Antibody replacements against an HTH cro/C1-type domain-containing protein

Target: MSRTQPEDEDAGHRVRCHLDRLLAARGMTLVELSQRAGVSVVNLSVLKNDRARAVRFSTLTAVCDALGCQPGELLSVDPV

Starting antibody Fv, with heavy and light chains each numbered sequentially: VH: QVQLQESGPGLVKPSQTLSLSCTVSGGSVSDSYYFWSWIRQYPGKGLEWIGYINADGTIVYNPSLKSRITISQHTSENQFSLKLNSVTVADTAVYYCARLVAGSSDGAYFDIWGQGTMVTVSS VL: QSVLTQPPSASGSPGQSVTISCTGTSSDVGLIDFVSWYQHHPGKAPKLIISEVNKRPSGVPDRFSGSKSGNTASLTVSGLQAEDEAEYYCSSMGKGGLYVFGGGTKLTVL

Modelled complex:
Amino acid sequence: MSRTQPEDEDAGHRVRCHLDRLLAARGMTLVELSQRAGVSVVNLSVLKNDRARAVRFSTLTAVCDALGCQPGELLSVDPV
Amino acid sequence: QVQLQESGPGLVKPSQTLSLSCTVSGGSVSDSYYFWSWIRQYPGKGLEWIGYINADGTIVYNPSLKSRITISQHTSENQFSLKLNSVTVADTAVYYCARLVAGSSDGAYFDIWGQGTMVTVSS
Amino acid sequence: QSVLTQPPSASGSPGQSVTISCTGTSSDVGLIDFVSWYQHHPGKAPKLIISEVNKRPSGVPDRFSGSKSGNTASLTVSGLQAEDEAEYYCSSMGKGGLYVFGGGTKLTVL
């Protein structure tokens, strides 16, 4: 696969995932979230580590339902 | 192009600890996007997943083996390892390391495998 | 419990098509939705042939295809060649991140 320009990749995305904080507040592991949301632990890890380039709305719904949170608690955009 | 290569002793005595390493070349074991995994095949049987590790601290083991398994990362050597305690003849197998990747929707699969190393447990 | 069931063997003549099934149990609904298939020649590393039910990695011939229906995934090998003689495993990730392989199917090319 041909690489895009590096500045386009980094400059286009300041989305941060707060799974670590949300899991800690609930005493829940990533594996346990995987079971409850029906999302693989590998895909949750990618999301948790801010390595996801996209998230499906169905995944977002399932994770938020399992955590008892809204999407805005799960994801934020870092200021410039 | 990422390559994986297993190394370790080919013969282990019963009750001892089996120790294997997997060397990653063309990539980094510290890349938290990937899970680094061990799989084995007993002669005449199918593939059995052992466990995987991620640089973010996530570790998952096969429950049938979990009491005897330790998987670790060794960043300075760009390796990850398997230790299997208290081996018996039933642990005689070809051991593979493999890279586990996230599917685009969900799920996961092993996209890159090592060549495998035969380990015989015999007195 | 084993959650992915494959026939132990399959066969076909050169040029024919063979389909290998992989059936999930009812207790693991959804496991089939993300099935991968591996080809394993004895003495060599397993090789990914199909990911995510029907996606073919670069370098895998288009005579390999995957599909699913209900709780069964299928690998179809068309235009059988001698080198297709191998063991074939379906696999998926289950609850809690536990990875599972099917029991394997030995494909014989007659």
């Amino acid at each position: 696969m041909s690489r895009t320009q590096p500045e386009d990749e980094d400059a286009g995305h300041r989305v941060r995932c707060h799974l670590d904080r949300l899991l800690a507040a609930r005493g829940m592991t990533l594996v346990e979230l995987s079971q409850r949301a029906g999302v693989s632990v590998v895909n949750l890890s990618v999301l948790k580590n801010d390595r996801a380039r996209a998230v499906r709305f169905s995944t977002l719904t399932a994770v938020c339902d399992a955590l008892g949170c809204q999407p805005g608690e799960l994801l934020s955009v870092d200021p410039v | 192009q990422v390559q994986l290569q297993e190394s370790g002793p080919g013969l282990v005595k019963p009750s001892q600890t089996l120790s294997l390493s997997c060397t990653v070349s063309g990539g980094s074991v510290s890349d938290s996007y990937y899970f680094w995994s061990w799989i084995r095949q007993y002669p005449g049987k199918g593939l059995e997943w052992i466990g995987y590790i991620n640089a973010d601290g996530t570790i998952v083991y096969n429950p049938s083996l979990k009491s005897r398994i330790t998987i670790s990362q060794h960043t300075s050597e760009n390796q990850f390892s398997l230790k299997l305690n208290s081996v018996t003849v039933a642990d005689t197998a070809v051991y593979y390391c493999a890279r586990l990747v996230a599917g685009s929707s969900d799920g996961a699969y092993f996209d890159i495998w090592g060549q495998g190393t035969m380990v015989t447990v015999s007195s | 419990q084993s959650v992915l069931t494959q026939p132990p063997s399959a066969s076909g003549s050169p040029g024919q098509s063979v389909t290998i099934s992989c059936t999930g149990t009812s207790s693991d609904v959804g496991l089939i939705d993300f099935v991968s298939w591996y080809q394993h020649h004895p003495g060599k590393a397993p090789k990914l042939i199909i990911s995510e039910v029907n996606k073919r990695p670069s370098g895998v011939p288009d005579r390999f295809s995957g599909s699913k229906s209900g709780n069964t995934a299928s690998l179809t090998v068309s235009g059988l060649q001698a080198e297709d003689e191998a063991e074939y495993y379906c696999s998926s990730m289950g609850k809690g991140g536990l990875y599972v392989f099917g029991g394997g199917t030995k494909l014989t090319v007659l």

Structures and outcomes alike are computed rather than measured, with each replacement judged by how its predicted interface scores.

Problem. The starting antibody is the first reference. In CDR-H2, heavy Tyr52 packs against target Val41 and heavy Asn54 grazes target Ser45. What happens with leucine in place of Tyr52 and glutamate in place of Asn54?

Solution. The score hardly moves, and the reference stays. Glu54 hydrogen-bonds to target Ser45 and pairs with target Arg51, but Leu52 only brushes target Val42, and heavy Tyr33 loses its packing. Gains and losses may cancel.

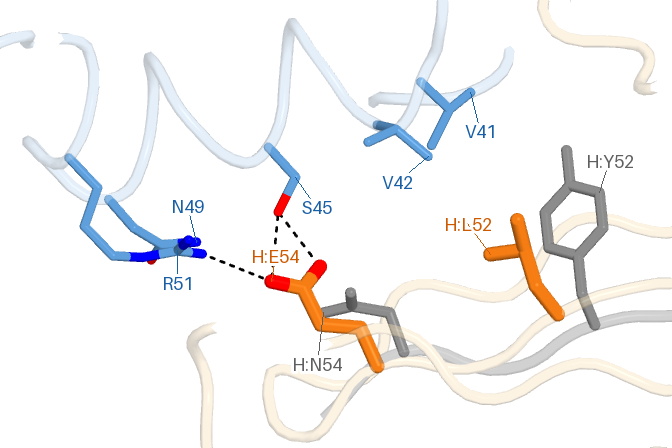
Heavy Leu52 and Glu54 (orange), the old side chains (gray), and target Val41, Val42, Ser45 and Arg51 (blue). Here and below, any dashes link polar atoms that lie close in one sampled model; the description keeps to bonds found in a majority of the models.

Problem. Light Met93, in CDR-L3, rests against target Ser40 and Val42. How does glutamate fare in its place?

Solution. The modelled interface improves greatly, and this mutant becomes the reference. Glu93 hydrogen-bonds to target Ser40 and the backbone of target Val41. Where this loop enters a helix, exposed hydrogen-bond donors probably suit a carboxylate better than methionine.

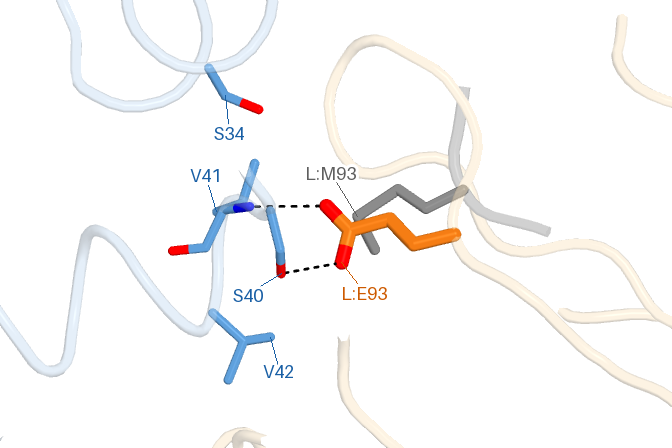
Light Glu93 in place of methionine, near target Ser40, Val41 and Val42.

Problem. Heavy Ser32, in CDR-H1, skims target Ser45, Asn49 and Arg51. What does alanine in its place do?

Solution. The mutant scores about level with the reference and is set aside. Alanine still skims target Ser45 and Asn49, suggesting that the hydroxyl contributes little.

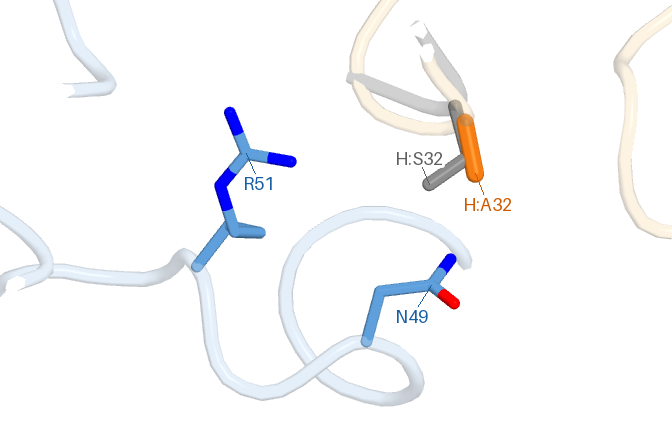
Heavy Ala32 in place of serine, near target Asn49 and Arg51.

Problem. Heavy Ala102, in CDR-H3, lightly touches target Val42, Asn43 and Val46. What follows from threonine in its place, together with lysine in place of the glancing heavy Ser32?

Solution. The modelled interface deteriorates sharply. Lys32 packs against target Asn49 and Thr102 against target Val42, but heavy Asp106 and Gly107 lose hydrogen bonds to the target backbone at Ser40 and to target Asn43, respectively. Added bulk may displace CDR-H3, though either replacement could be responsible.

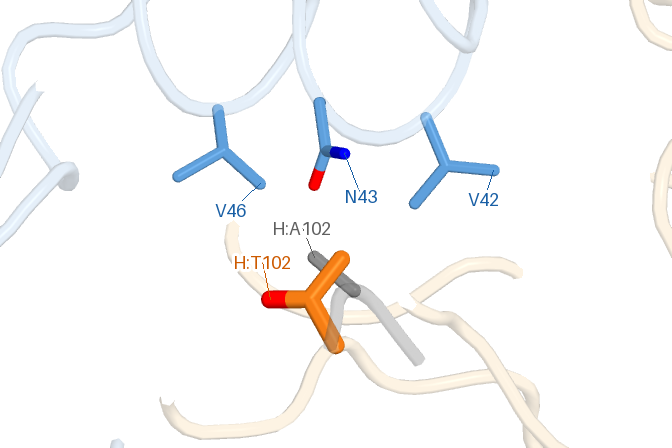
Heavy Thr102 in place of alanine, near target Val42, Asn43 and Val46.

Problem. Heavy Leu100 and Ala108, in CDR-H3, both pack against target Val42. What comes of glycine in place of Leu100 and serine in place of Ala108?

Solution. This mutant is far inferior by the score. Ser108 still meets the valine, but Gly100 makes no lasting contact, the binder shifts, and light Glu93 loses its bond to target Ser40. Reduced nonpolar cover for the valine is a plausible cause.

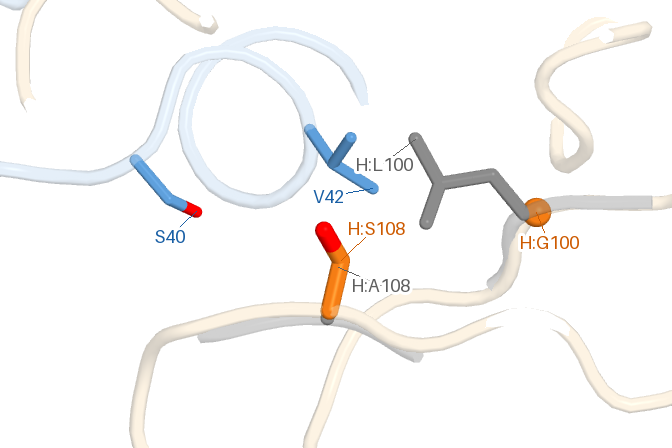
Heavy Gly100 and Ser108 in place of leucine and alanine, with target Ser40 and Val42.

Problem. Heavy Asp106, in CDR-H3, hydrogen-bonds to target Asn43 and the backbone of target Ser40, while light Lys95, in CDR-L3, grazes target Gln35. How do tyrosine in place of Asp106 and arginine in place of Lys95 perform?

Solution. The modelled interface improves, and both replacements enter the reference. Tyr106 keeps the backbone bond and lies against target Val39, Ser40, Asn43 and Arg56. Arg95 packs against target Gln35 and bonds to its backbone, while light Phe34 gains contact with target Arg56. Broader coverage probably helps, but the credit cannot be divided.

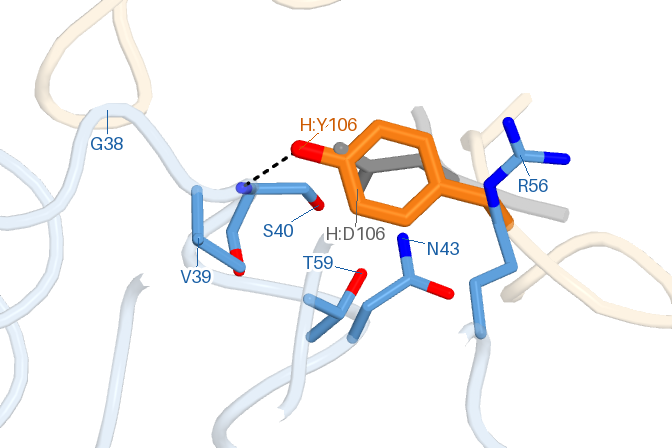
Heavy Tyr106 in place of aspartate, near target Val39, Ser40, Asn43 and Arg56.

Problem. Heavy Ser105, in CDR-H3, brushes target Asn43, Ala54 and Arg56. What is the effect of leucine in its place?

Solution. Little changes by the score, so the reference stands. Leucine only grazes target Ala54 and Arg56, apparently finding no pocket to fill.

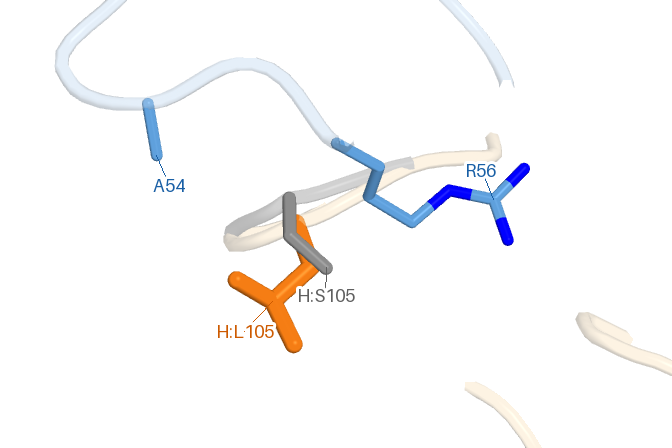
Heavy Leu105 in place of serine, near target Ala54 and Arg56.

Problem. Heavy Ile59, in CDR-H2, makes faint contact with target Val31. What happens with proline in its place?

Solution. A steep deterioration follows in the modelled interface. Proline has no consistent target contact, and heavy Asp31, Tyr33 and Asp56 lose interactions with target Arg51, Val46 and Ser45, respectively. Its rigid backbone may distort the neighbouring loops.

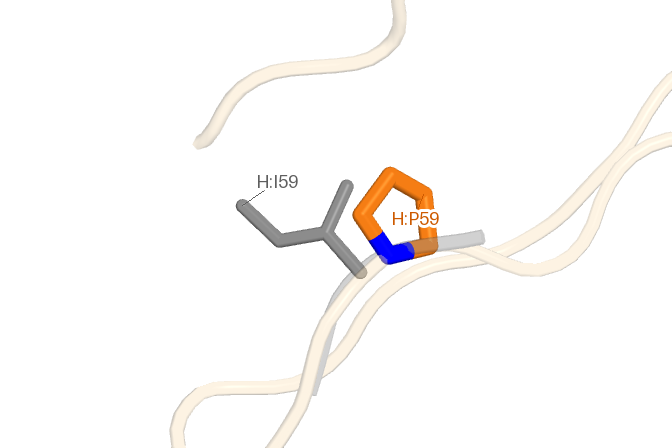
Heavy Pro59 in place of isoleucine, with no target residue close enough to draw.

Problem. Heavy Ala108 sits against target Val42. How does methionine do in its place?

Solution. By the score, the mutant is much inferior. Met108 reaches target Ser40 as well as Val42, but heavy Tyr106 loses its packing against target Ser40 and Asn43. The longer side chain probably crowds its neighbour aside.

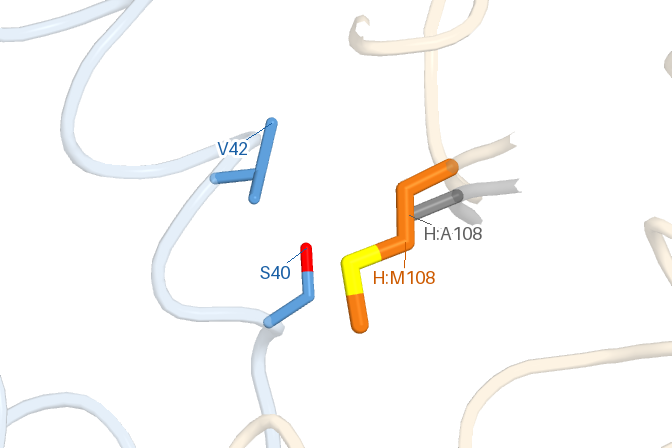
Heavy Met108 in place of alanine, near target Ser40 and Val42.

Problem. Heavy Tyr106 covers target Val39, Ser40, Asn43 and Arg56 and bonds to the Ser40 backbone, while the backbone of heavy Gly107 bonds to target Asn43. What results from phenylalanine in place of Tyr106 and asparagine in place of Gly107?

Solution. The modelled interface deteriorates. Asn107 preserves the bond to target Asn43, but Phe106 packs only against target Gly38 and Val39, without the hydrogen bond. Either the missing hydroxyl or the added side chain at heavy 107 could reposition the ring.

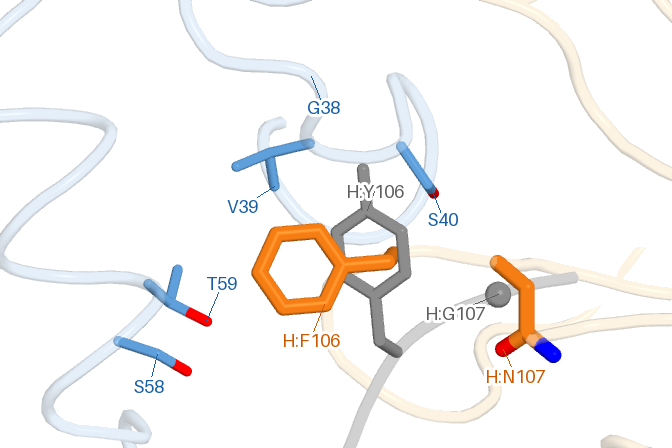
Heavy Phe106 and Asn107, with the old binder laid onto the new pose, near target Gly38, Val39 and Ser40.

Problem. Heavy Phe35, in CDR-H1, packs against target Val41, Val42 and Ser45, while heavy Val60, in CDR-H2, skims target Val31. What do arginine in place of Phe35 and tyrosine in place of Val60 bring?

Solution. The mutant is far inferior by the score, and its position on the target cannot be reliably predicted. A charge against two valines seems unfavorable, although Tyr60 may contribute.

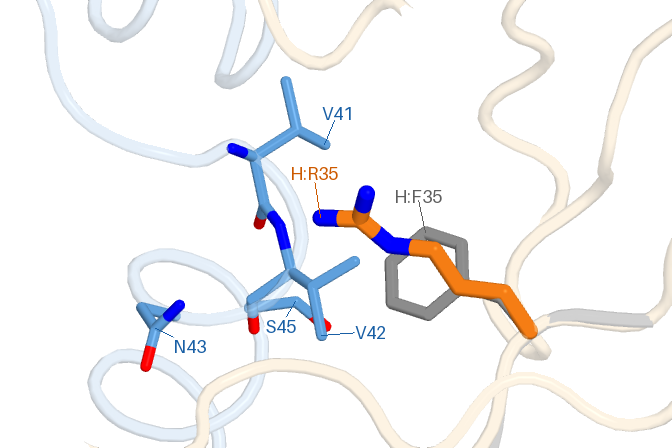
Heavy Arg35 in place of phenylalanine, laid onto the earlier pose, near target Val41, Val42 and Ser45.

Problem. Heavy Gly107 bonds through its backbone to target Asn43, and heavy Ala108 touches target Val42. What happens with valine in place of Gly107 and leucine in place of Ala108?

Solution. The modelled interface deteriorates severely, and no dependable arrangement emerges. There are no trustworthy contacts to interpret, but crowding would fit the result with heavy Met108.

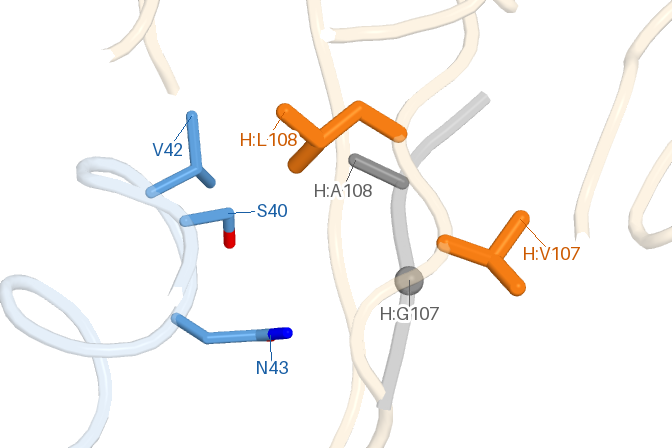
Heavy Val107 and Leu108 in place of glycine and alanine, with target Ser40, Val42 and Asn43.

Problem. What does aspartate alone do in place of heavy Gly107, the backbone partner of target Asn43?

Solution. Here the score shows a large deterioration. The binder shifts, Asp107 merely brushes target Asn43, and heavy Tyr106 leaves target Val39 and Ser40. The loop may need glycine's compactness or flexibility. Since asparagine kept the backbone bond, charge may add to the cost.

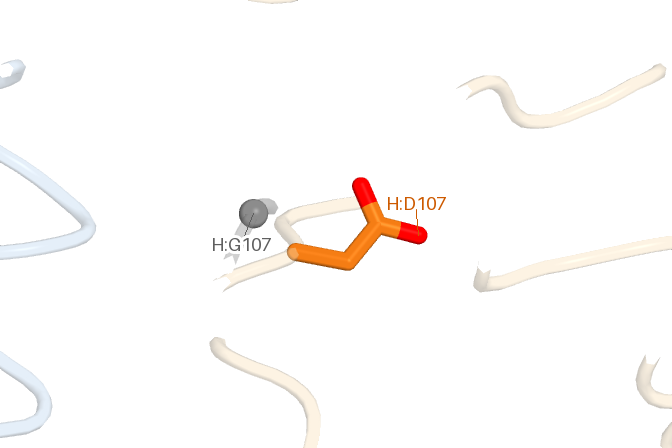
Heavy Asp107, with the old binder laid onto the new pose and no target residue close enough to draw.

Problem. Heavy Ser105 lightly touches target Asn43, Ala54 and Arg56. How does glutamate fare in its place?

Solution. The modelled interface is essentially unchanged, and serine stays. Glu105 grazes the same residues without forming a salt bridge to target Arg56. As with leucine, the position seems too peripheral to matter much.

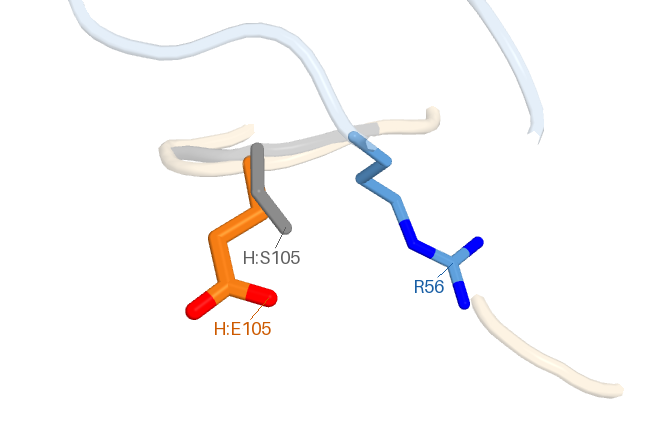
Heavy Glu105 in place of serine, near target Arg56.

Problem. Heavy Ser32 skims target Ser45 and Asn49, and heavy Phe35 spans target Val41, Val42 and Ser45. What follows from arginine in place of Ser32 and leucine in place of Phe35?

Solution. This pair is greatly inferior by the score. Arg32 hydrogen-bonds to target Asn49, but Leu35 reaches only target Val42, and the packing against target Arg56 disappears. Losing the broad ring may be costly, though the mutant with heavy Lys32 also fared poorly, so both replacements are suspect.

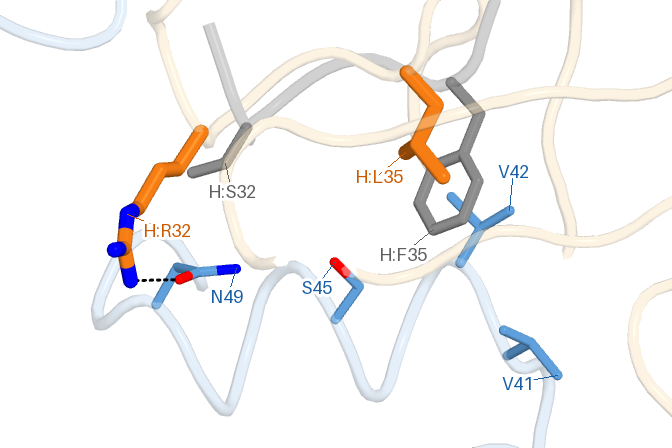
Heavy Arg32 and Leu35 in place of serine and phenylalanine, with target Val41, Val42, Ser45 and Asn49.

Problem. Heavy Leu100 packs against target Val42. What does isoleucine do in its place?

Solution. The mutant is superior by the score and becomes the reference. Ile100 keeps that packing, light Glu93 gains a bond to the valine's backbone, and the backbones of light Gly96 and Gly97 bond to target Ser34. Heavy Asp56 loses its bond to target Ser45. The different branching may seat the light chain more snugly.

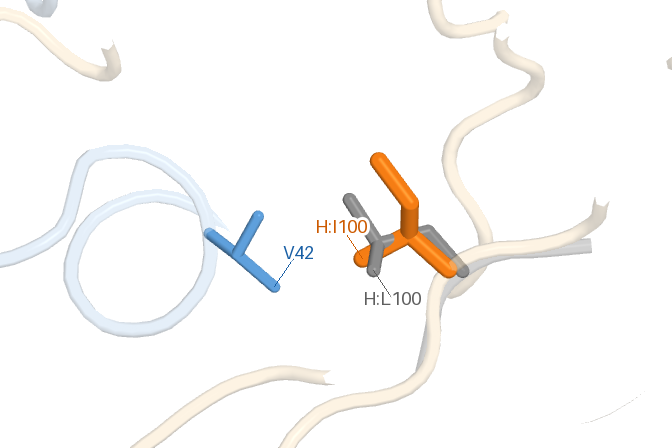
Heavy Ile100 in place of leucine, beside target Val42.

The best design carries light Glu93 and Arg95 with heavy Ile100 and Tyr106. Its interface is confidently predicted and far superior to the starting one by the score.

Final sequence: VH: QVQLQESGPGLVKPSQTLSLSCTVSGGSVSDSYYFWSWIRQYPGKGLEWIGYINADGTIVYNPSLKSRITISQHTSENQFSLKLNSVTVADTAVYYCARIVAGSSYGAYFDIWGQGTMVTVSS VL: QSVLTQPPSASGSPGQSVTISCTGTSSDVGLIDFVSWYQHHPGKAPKLIISEVNKRPSGVPDRFSGSKSGNTASLTVSGLQAEDEAEYYCSSEGRGGLYVFGGGTKLTVL

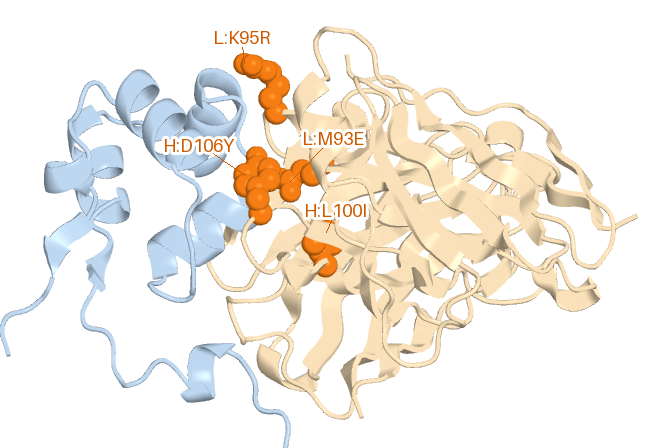
The final complex, with the target pale blue, the binder pale orange and the changed side chains as orange spheres.

The predictions favor close nonpolar packing around target Val41 and Val42, supplied by aromatic heavy Phe35, branched heavy Ile100 and small heavy Ala108. They favor a carboxylate at light 93 for target Ser40 and the adjoining backbone, and glycine at heavy 107 against target Asn43. Heavy Tyr106 and light Arg95, favored as a pair, extend coverage to target Arg56 and Gln35, while heavy Asp31 and Asp56 pair with target Arg51 and Lys48.

The predictions disfavor bulk at heavy 108, the side chains tried at heavy 107, and proline at heavy 59. Paired replacements also argue, less directly, against losing the ring at heavy 35, removing the side chain at heavy 100, or putting long basic residues at heavy 32. Heavy 105 tolerates varied chemistry with no evident gain.